Reshaping a nanobody against a Rhodothalassium salexigens protein

The target is a putative peptidoglycan binding protein from Rhodothalassium salexigens.

Target sequence: MPRLATLSAHAKGLALCACLAFVAPSAAGFSDADGRFAVKGAGNMACSEFQETLGEKSVQFGVYAGWVAGYVTGLNQAETETYDLMGWHSVTSLLLAVDAYCSRVEDRPFHQAVGQVVALMGNDRLTAFSPSVTLGEGGEAVSVYAETVRRIKQKLKQRGFYDGAVNTEYDAATSEAIKAVQEQAQLRPTGLPDQPTLTALFLVD

Starting nanobody, numbered sequentially rather than by an antibody scheme: EVQLVESGGGLVQAGGSLRLSCVASGIKLRPGYSAWYRQPPGNERDWVATIEFFDPYYADSVKGRFTVSRDNAKNTLYLQMNSLEPEDTATYYCWDQYNRIWGQGTLVTVSS

A model of the two together, with the target as the first chain:
């Protein structure tokens, strides 16, 4: 009689819904017994107050940048199997993502916007130490993890821009492949993996 | 409606200056990804200048002569062009990478 199977599917759906109702705490760790926690400094400011600082390099902009850097550092220390939750993202790249998020939602505390952006973008973390390398010279120089260089090469190969070895060396072939990505995306054609380039490479198919 | 509108182009003698404006409407210019391009007559569109967040970058051909800036309160991107040369003759376009839109362009003609 098919009624038992139909009932089982309904019961499984209800049981699965009940089981899925339990959601693990966010990456920020545990609050008090009532789910409350203190927010320090700039995290208490409104999204709109943060966005007012984006016009110039200022002490006030630096306060928000420092807050985000501290927040991510705290998560890197608190989360298991995590060296850097935001491996290829600069603090400036995160602030730009927070600005975008703030523009799409009703005004809210800065800490909530940062938390949401980090949760959405933290899926490709570094799970182990990696040294940094500096690429290029002068004002166009870029600092990235050696592991990020390897992931850049892997992604370039997957997308058909690069057919060399997938390692941590930023060679001429890698630079040419990056320049091709930049030209296709209408970005500055530097051959260096700046933040707009990494966004185009890692977040756009 | 979403658009970028350039203005400030025109005819100028070599050695002169112009200031181009790009006013956004229907969108907010994002601080990190705004640029100027130019298309010389009969040629492809070339990159001129970018402002990434607070930092400006320039094509070699315009370094020291052009300055890019942004005014968030006016939702406007600027290009200050000094010491203009006949080779700077082009239609100048504003580009917003985040929204992936172009302006209509403004013609700059530099006479000898």
């Amino acid at each position: 009689m098919p009624r038992l199977a139909t009932l089982s599917a309904h019961a499984k759906g209800l049981a699965l819904c009940a089981c899925l109702a339990f959601v693990a705490p966010s990456a920020a760790g545990f609050s008090d017994a009532d789910g409350r926690f203190a927010v320090k400094g700039a995290g208490n400011m409104a999204c709109s107050e943060f966005q007012e600082t984006l016009g110039e390099k200022s002490v006030q902009f630096g306060v928000y940048a420092g807050w985000v850097a501290g927040y991510v550092t705290g998560l890197n220390q608190a989360e298991t199997e995590t060296y850097d939750l935001m491996g290829w993202h600069s603090v400036t790249s995160l602030l730009l993502a927070v600005d975008a998020y703030c523009s799409r939602v009703e005004d809210r505390p800065f800490h909530q916007a940062v938390g949401q952006v980090v949760a959405l973008m933290g899926n490709d973390r570094l799970t182990a130490f990696s040294p940094s390398v500096t690429l290029g010279e002068g004002g166009e120089a870029v600092s990235v993890y050696a592991e990020t260089v390897r992931r850049i090469k892997q992604k370039l190969k997957q997308r058909g821009f690069y057919d060399g070895a997938v390692n941590t060396e930023y060679d001429a072939a890698t630079s040419e492949a990056i320049k091709a990505v930049q030209e296709q995306a209408q970005l500055r054609p530097t051959g260096l993996p700046d933040q707009p380039t990494l966004t185009a490479l890692f977040l756009v198919d | 409606e979403v658009q970028l509108v350039e203005s400030g182009g025109g005819l100028v003698q070599a050695g002169g200056s112009l200031r181009l404006s790009c006013v956004a409407s229907g969108i907010k210019l994002r601080p990190g990804y705004s640029a100027w391009y130019r298309q010389p007559p009969g040629n492809e569109r070339d990159w001129v200048a970018t402002i990434e967040f607070f930092d400006p970058y320039y094509a070699d051909s315009v370094k020291g002569r052009f300055t890019v800036s942004r005014d968030n309160a006016k939702n406007t991107l600027y290009l200050q062009m000094n010491s203009l040369e006949p080779e700077d003759t082009a239609t100048y376009y504003c580009w917003d990478q985040y929204n992936r839109i172009w302006g209509q362009g403004t013609l700059v003609t530099v006479s000898s």

Nothing here is measured in a lab: every structure and every effect is a computed prediction.

1. G32Y changes a CDR1 glycine that only grazes the target's L96. The predicted binding verdict is much improved. The tyrosine rests against L96 and hydrogen bonds to its backbone and to target D99, while the neighboring binder Y33 gains contacts with target L187 and R188. The ring probably fills space that glycine leaves empty. This mutant becomes the working design.

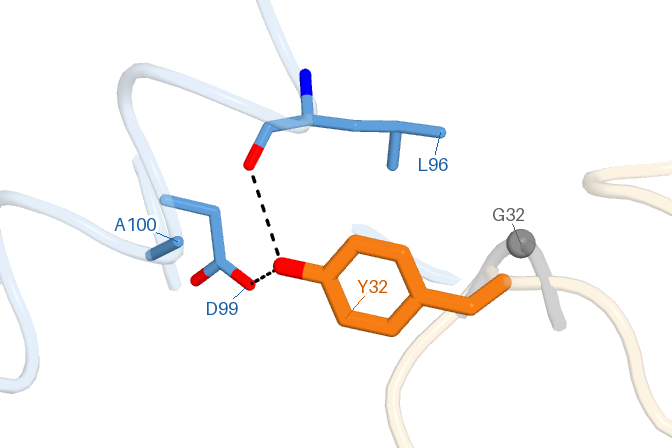
G32Y beside target L96, D99 and A100, with the old side chain gray, the new one orange and target residues blue. In every panel, a dashed line is a polar contact in that particular model; the text follows the consensus of the predictions, so the two can differ.

2. D55G removes a CDR2 aspartate that lightly touches target K57. Under this mutation, predicted affinity drops sharply, and no reliable pose emerges. So faint a contact hardly explains the loss, though the negative charge near K57 or the loop's shape may matter. D55 stays.

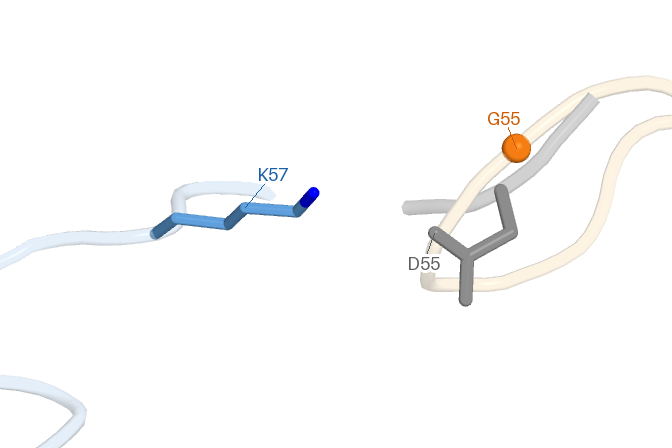
D55G near target K57.

3. R30K swaps a CDR1 arginine that forms a salt bridge with target D99 and a hydrogen bond with S103. Per the model, it probably leaves affinity about the same. Lysine keeps the salt bridge but not the hydrogen bond, suggesting that positive charge is the useful feature. The working design keeps R30.

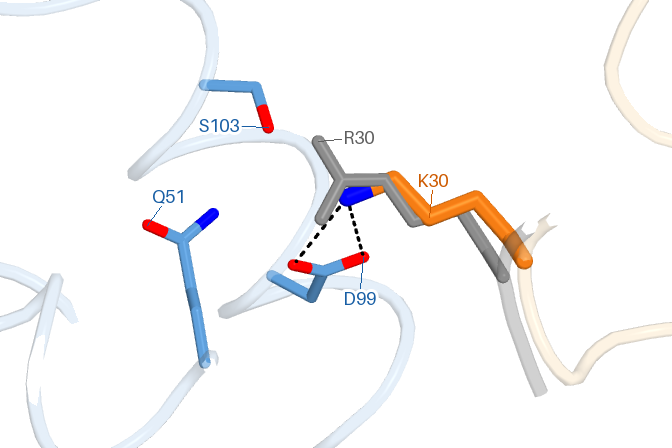
R30K with target Q51, D99 and S103.

4. Y33F removes the hydroxyl from a CDR1 tyrosine that lies against target L187, R188 and P196 and hydrogen bonds to the R188 backbone. The binding outlook is likely negative. Phenylalanine loses that bond and touches L96 and P196 instead, so the hydroxyl probably anchors the ring to the target's loop. Y33 stays.

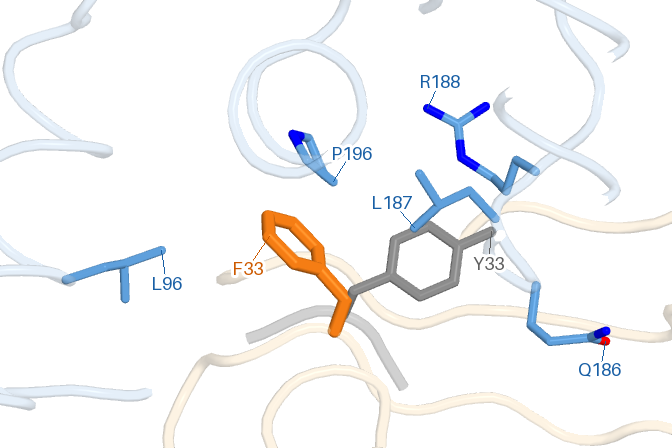
Y33F among target L96, Q186, L187, R188 and P196.

5. F53Q replaces a CDR2 phenylalanine nestled among target L54, F61, T92 and L96. Once it is in the sequence, predicted affinity is lower. Glutamine retains only T92 and L96. This largely hydrophobic patch seems to prefer a broad ring to a polar amide, and F53 is kept.

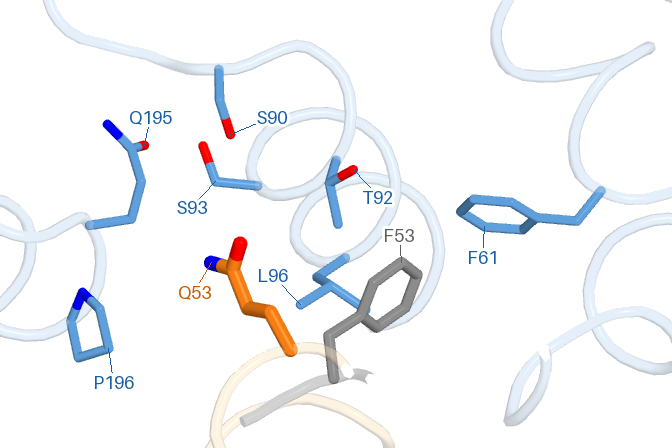
F53Q with target F61, T92, S93 and L96.

6. P31L alters a CDR1 proline that sits against target L54. Compared with the working design, modelled binding is weaker. Leucine reaches both L54 and L96, but binder Y32 loses its hydrogen bonds to L96 and D99, and binder Y33 leaves L187. Proline may be holding the loop in a shape that suits these tyrosines, and it stays.

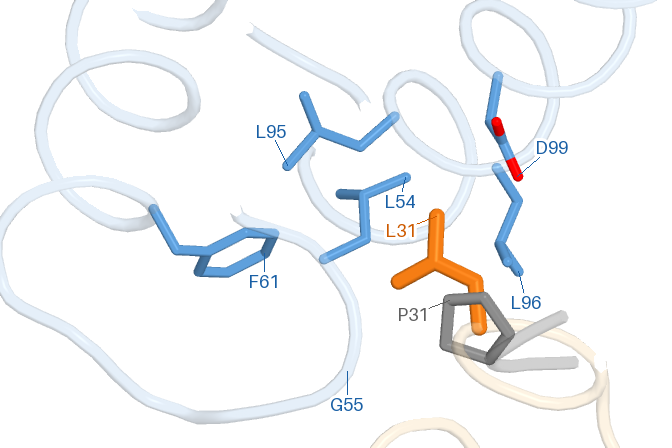
P31L near target L54, G55, L96 and D99.

7. Y98S shrinks a CDR3 tyrosine that leans on target A100. The computed verdict on binding is steady. Serine makes no lasting contact with the target, which suggests that the ring contributes little here. The mutation is not carried forward.

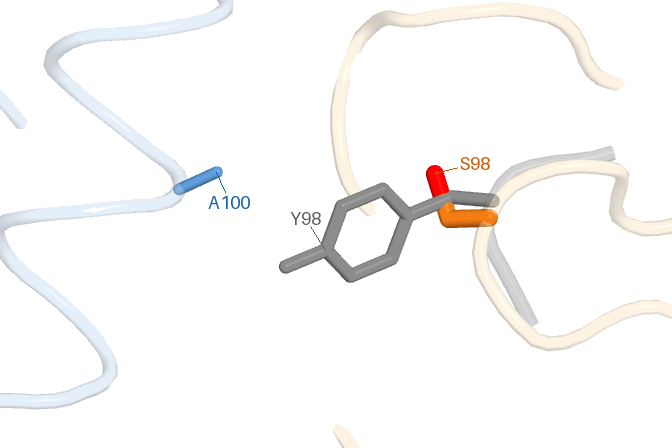
Y98S next to target A100.

8. F54Y adds a hydroxyl to a CDR2 phenylalanine lying along target G55, E56, K57 and F61. Under this change, predicted affinity hardly moves. Tyrosine gains hydrogen bonds to the backbone of E56 and K57 but gives up F61, possibly an even trade. F54 remains.

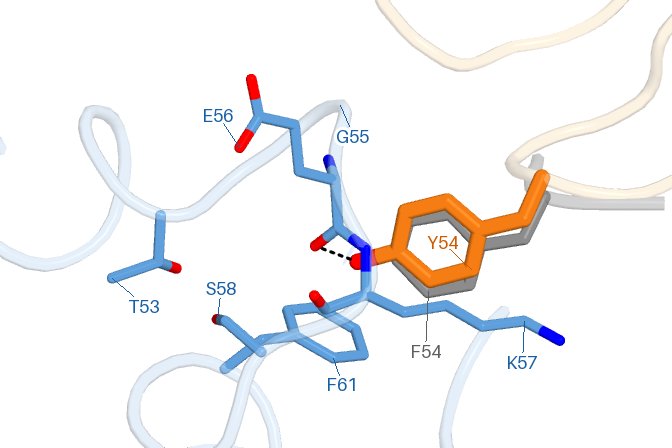
F54Y alongside target G55, E56, K57 and F61.

9. E52Y replaces a CDR2 glutamate that forms a salt bridge with target R188 and touches P196, while sitting near the negatively charged D194. Per the model, it probably boosts affinity. Tyrosine fits against target L96, Q195 and P196. The added packing, perhaps helped by relief from charge repulsion, appears to outweigh the lost salt bridge. E52Y joins G32Y in the working design.

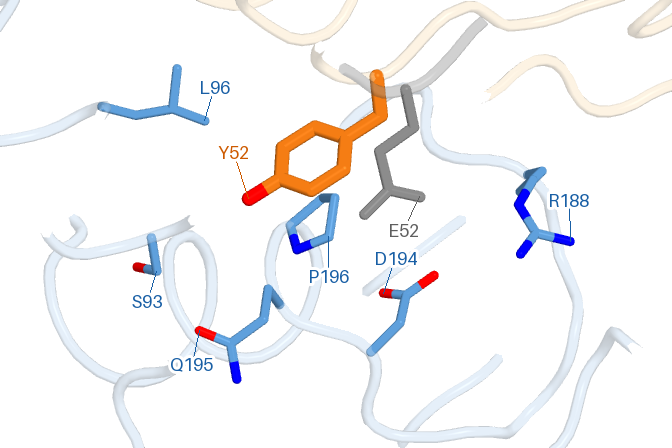
E52Y among target L96, R188, D194, Q195 and P196.

10. Y52S trims that new tyrosine, which contacts target L96, Q195 and P196, to a serine. The predicted binding outlook is strongly negative, and the model finds no convincing pose. Serine is also uncharged, so simply escaping D194 is evidently not enough. The position probably needs a side chain large enough to reach the target, and Y52 stays.

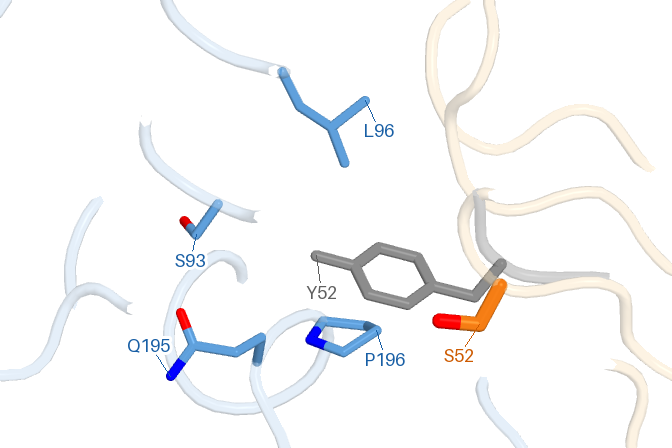
Y52S laid onto the earlier design's pose, with target S93, L96, Q195 and P196.

11. Y57F takes the hydroxyl off a CDR2 tyrosine that rests on target R188. With it in the sequence, expected affinity is essentially unchanged. Phenylalanine makes the same contact, so the ring alone seems sufficient. The working design retains Y57.

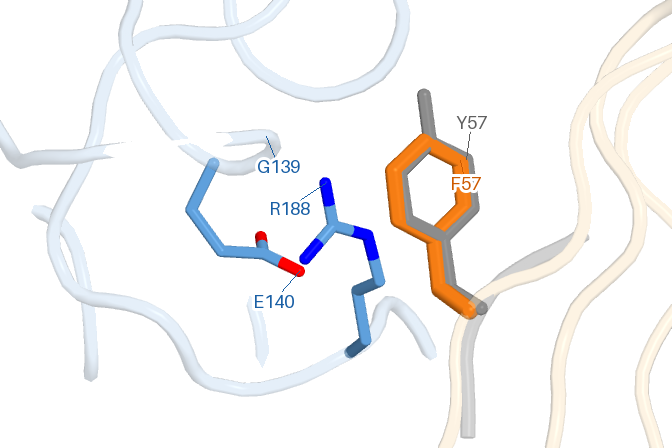
Y57F with target G139, E140 and R188.

12. Y33H changes the CDR1 tyrosine that now touches target L187 and P196 and hydrogen bonds to the R188 backbone. Against the working design, predicted binding is far weaker. Histidine keeps only L187. Its smaller ring can form hydrogen bonds but probably cannot reach as far, and the mutation is dropped.

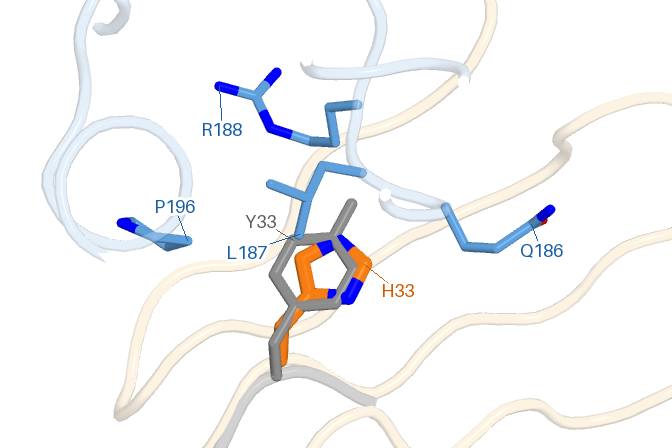
Y33H beside target Q186, L187, R188 and P196.

13. Y33Q puts a flexible amide in place of the same tyrosine, with its contacts to target L187, R188 and P196. The modelled binding verdict is much worse. Glutamine merely brushes those residues and Q186. Taken together, the three substitutions suggest that this site needs both the six-membered ring and the hydroxyl at its tip. Y33 is retained.

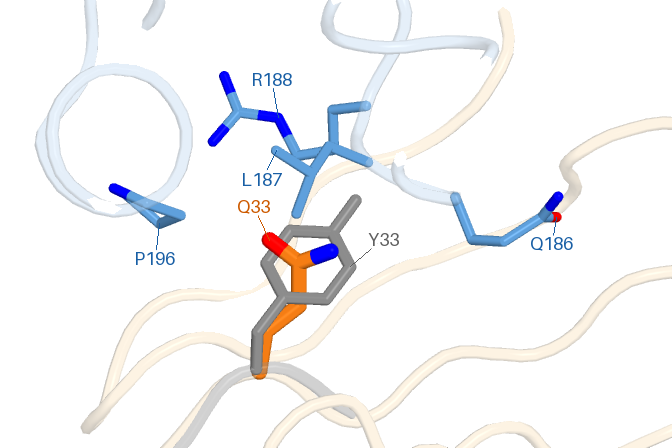
Y33Q with target Q186, L187, R188 and P196.

14. W95S replaces a CDR3 tryptophan that presses against target Q186 and hydrogen bonds to its backbone. Under this mutation, computed affinity falls steeply. Serine scarcely reaches Q186 and likely leaves a gap, although packing and hydrogen bonding vanish together and their roles cannot be separated. W95 stays.

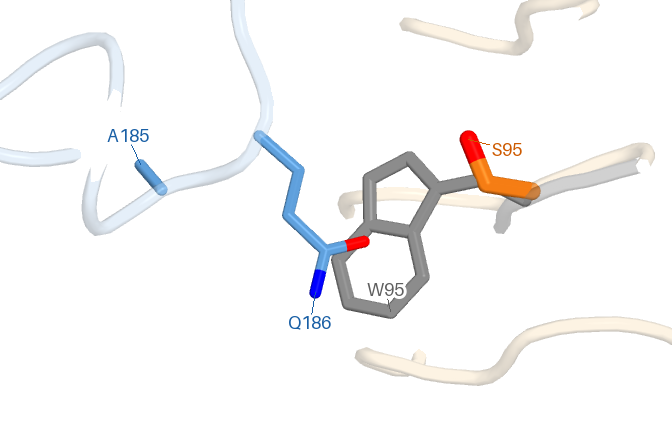
W95S near target A185 and Q186.

15. Q97L changes a CDR3 glutamine that contacts target L187. Per the model, it probably raises affinity. Yet leucine only skims target A185 and L187, and binder Y32 loses hydrogen bonds to D99 and to the backbone of L96 and A100. A nonpolar side chain may suit these nonpolar neighbors, but the contacts do not explain the gain. Q97L enters the working design.

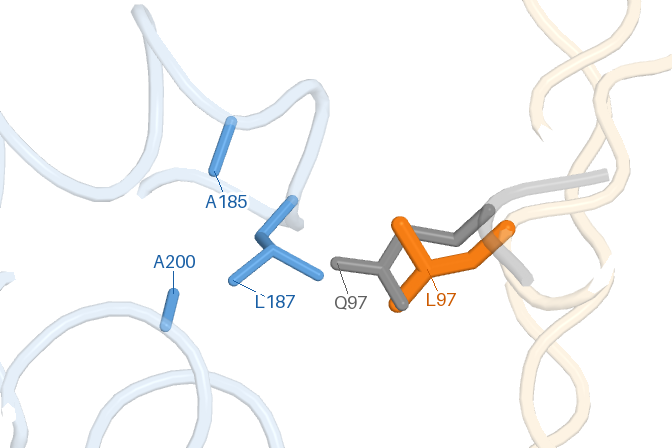
Q97L with target A185, L187 and A200.

16. P31G removes the CDR1 proline ring that meets target L54. The predicted outlook for binding is strongly negative. Glycine makes only glancing contact with target G55 and L96, and binder Y52 loses Q195, though binder R30 and Y32 gain contacts with D99. As with leucine, losing proline's rigidity is a plausible cause, and glycine also gives up the L54 packing. P31 is kept.

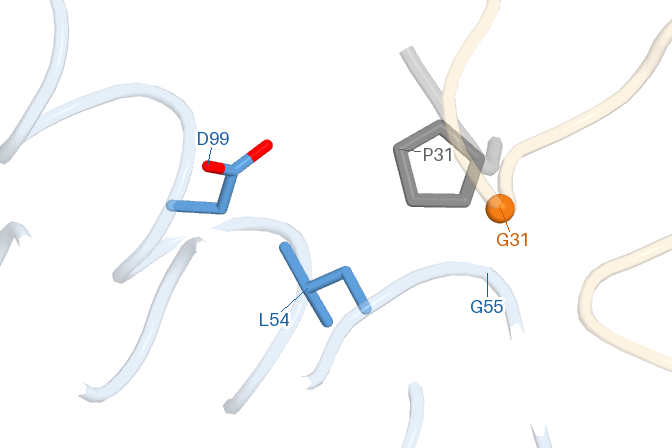
P31G near target L54, G55 and D99.

17. R30K revisits the CDR1 arginine and its salt bridge to target D99, now with Y52 and L97 in place. Once it is in the sequence, predicted affinity is about the same. Lysine preserves the bridge and adds a hydrogen bond to target S103, while binder Y32 regains bonds to L96 and D99. These extra bonds bring no clear benefit, and R30 stays.

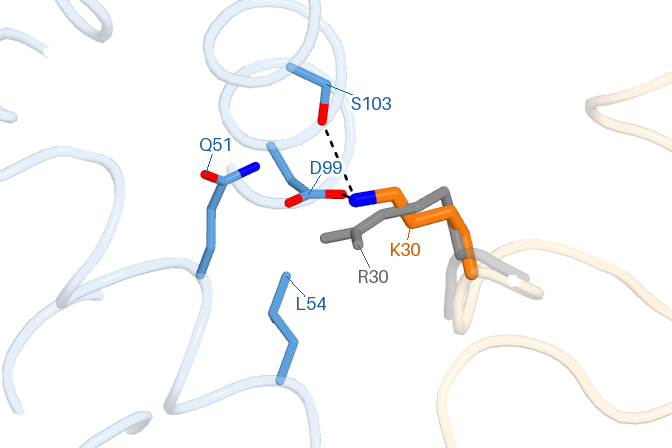
R30K with target Q51, L54, D99 and S103.

The best design overall carries G32Y+E52Y+Q97L. It has a confidently modelled interface and is predicted to bind far better than the starting nanobody.

Final sequence: EVQLVESGGGLVQAGGSLRLSCVASGIKLRPYYSAWYRQPPGNERDWVATIYFFDPYYADSVKGRFTVSRDNAKNTLYLQMNSLEPEDTATYYCWDLYNRIWGQGTLVTVSS

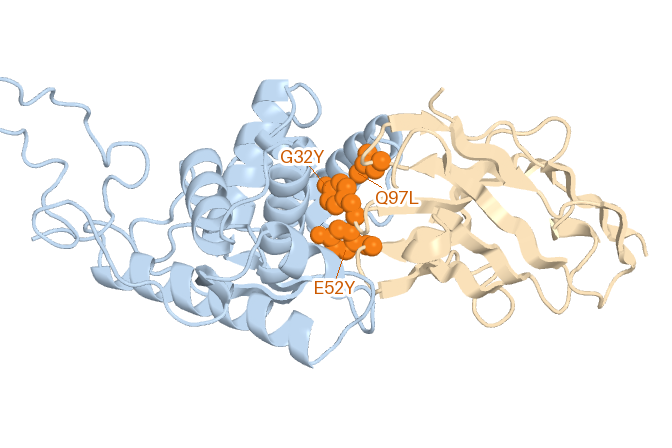
The final complex, with the target pale blue, the binder pale orange and side chains that differ from the start as orange spheres.

So what does this target want? The predictions favor aromatic rings around its hydrophobic L96: binder Y32 against L96 itself, Y52 extending to Q195 and P196, and F53 reaching L54, F61 and T92. Along the target's Q186 to R188 loop, they favor large rings that also hydrogen bond to the backbone, namely binder Y33 and W95. They also favor proline at binder position 31, leucine over glutamine at 97, and aspartate at 55, which forms a salt bridge with target K57 in the final model.

Other binder positions look more forgiving. Arginine or lysine at 30 can pair with target D99, phenylalanine or tyrosine serves at 54 and 57, and 98 tolerates serine. The predictions argue against glycine at 31, 32 or 55, serine at 52 or 95, glutamine at 53, and every replacement tried for Y33. They also caution against chasing contacts for their own sake, since a design can gain hydrogen bonds without improving, or lose them and come out ahead.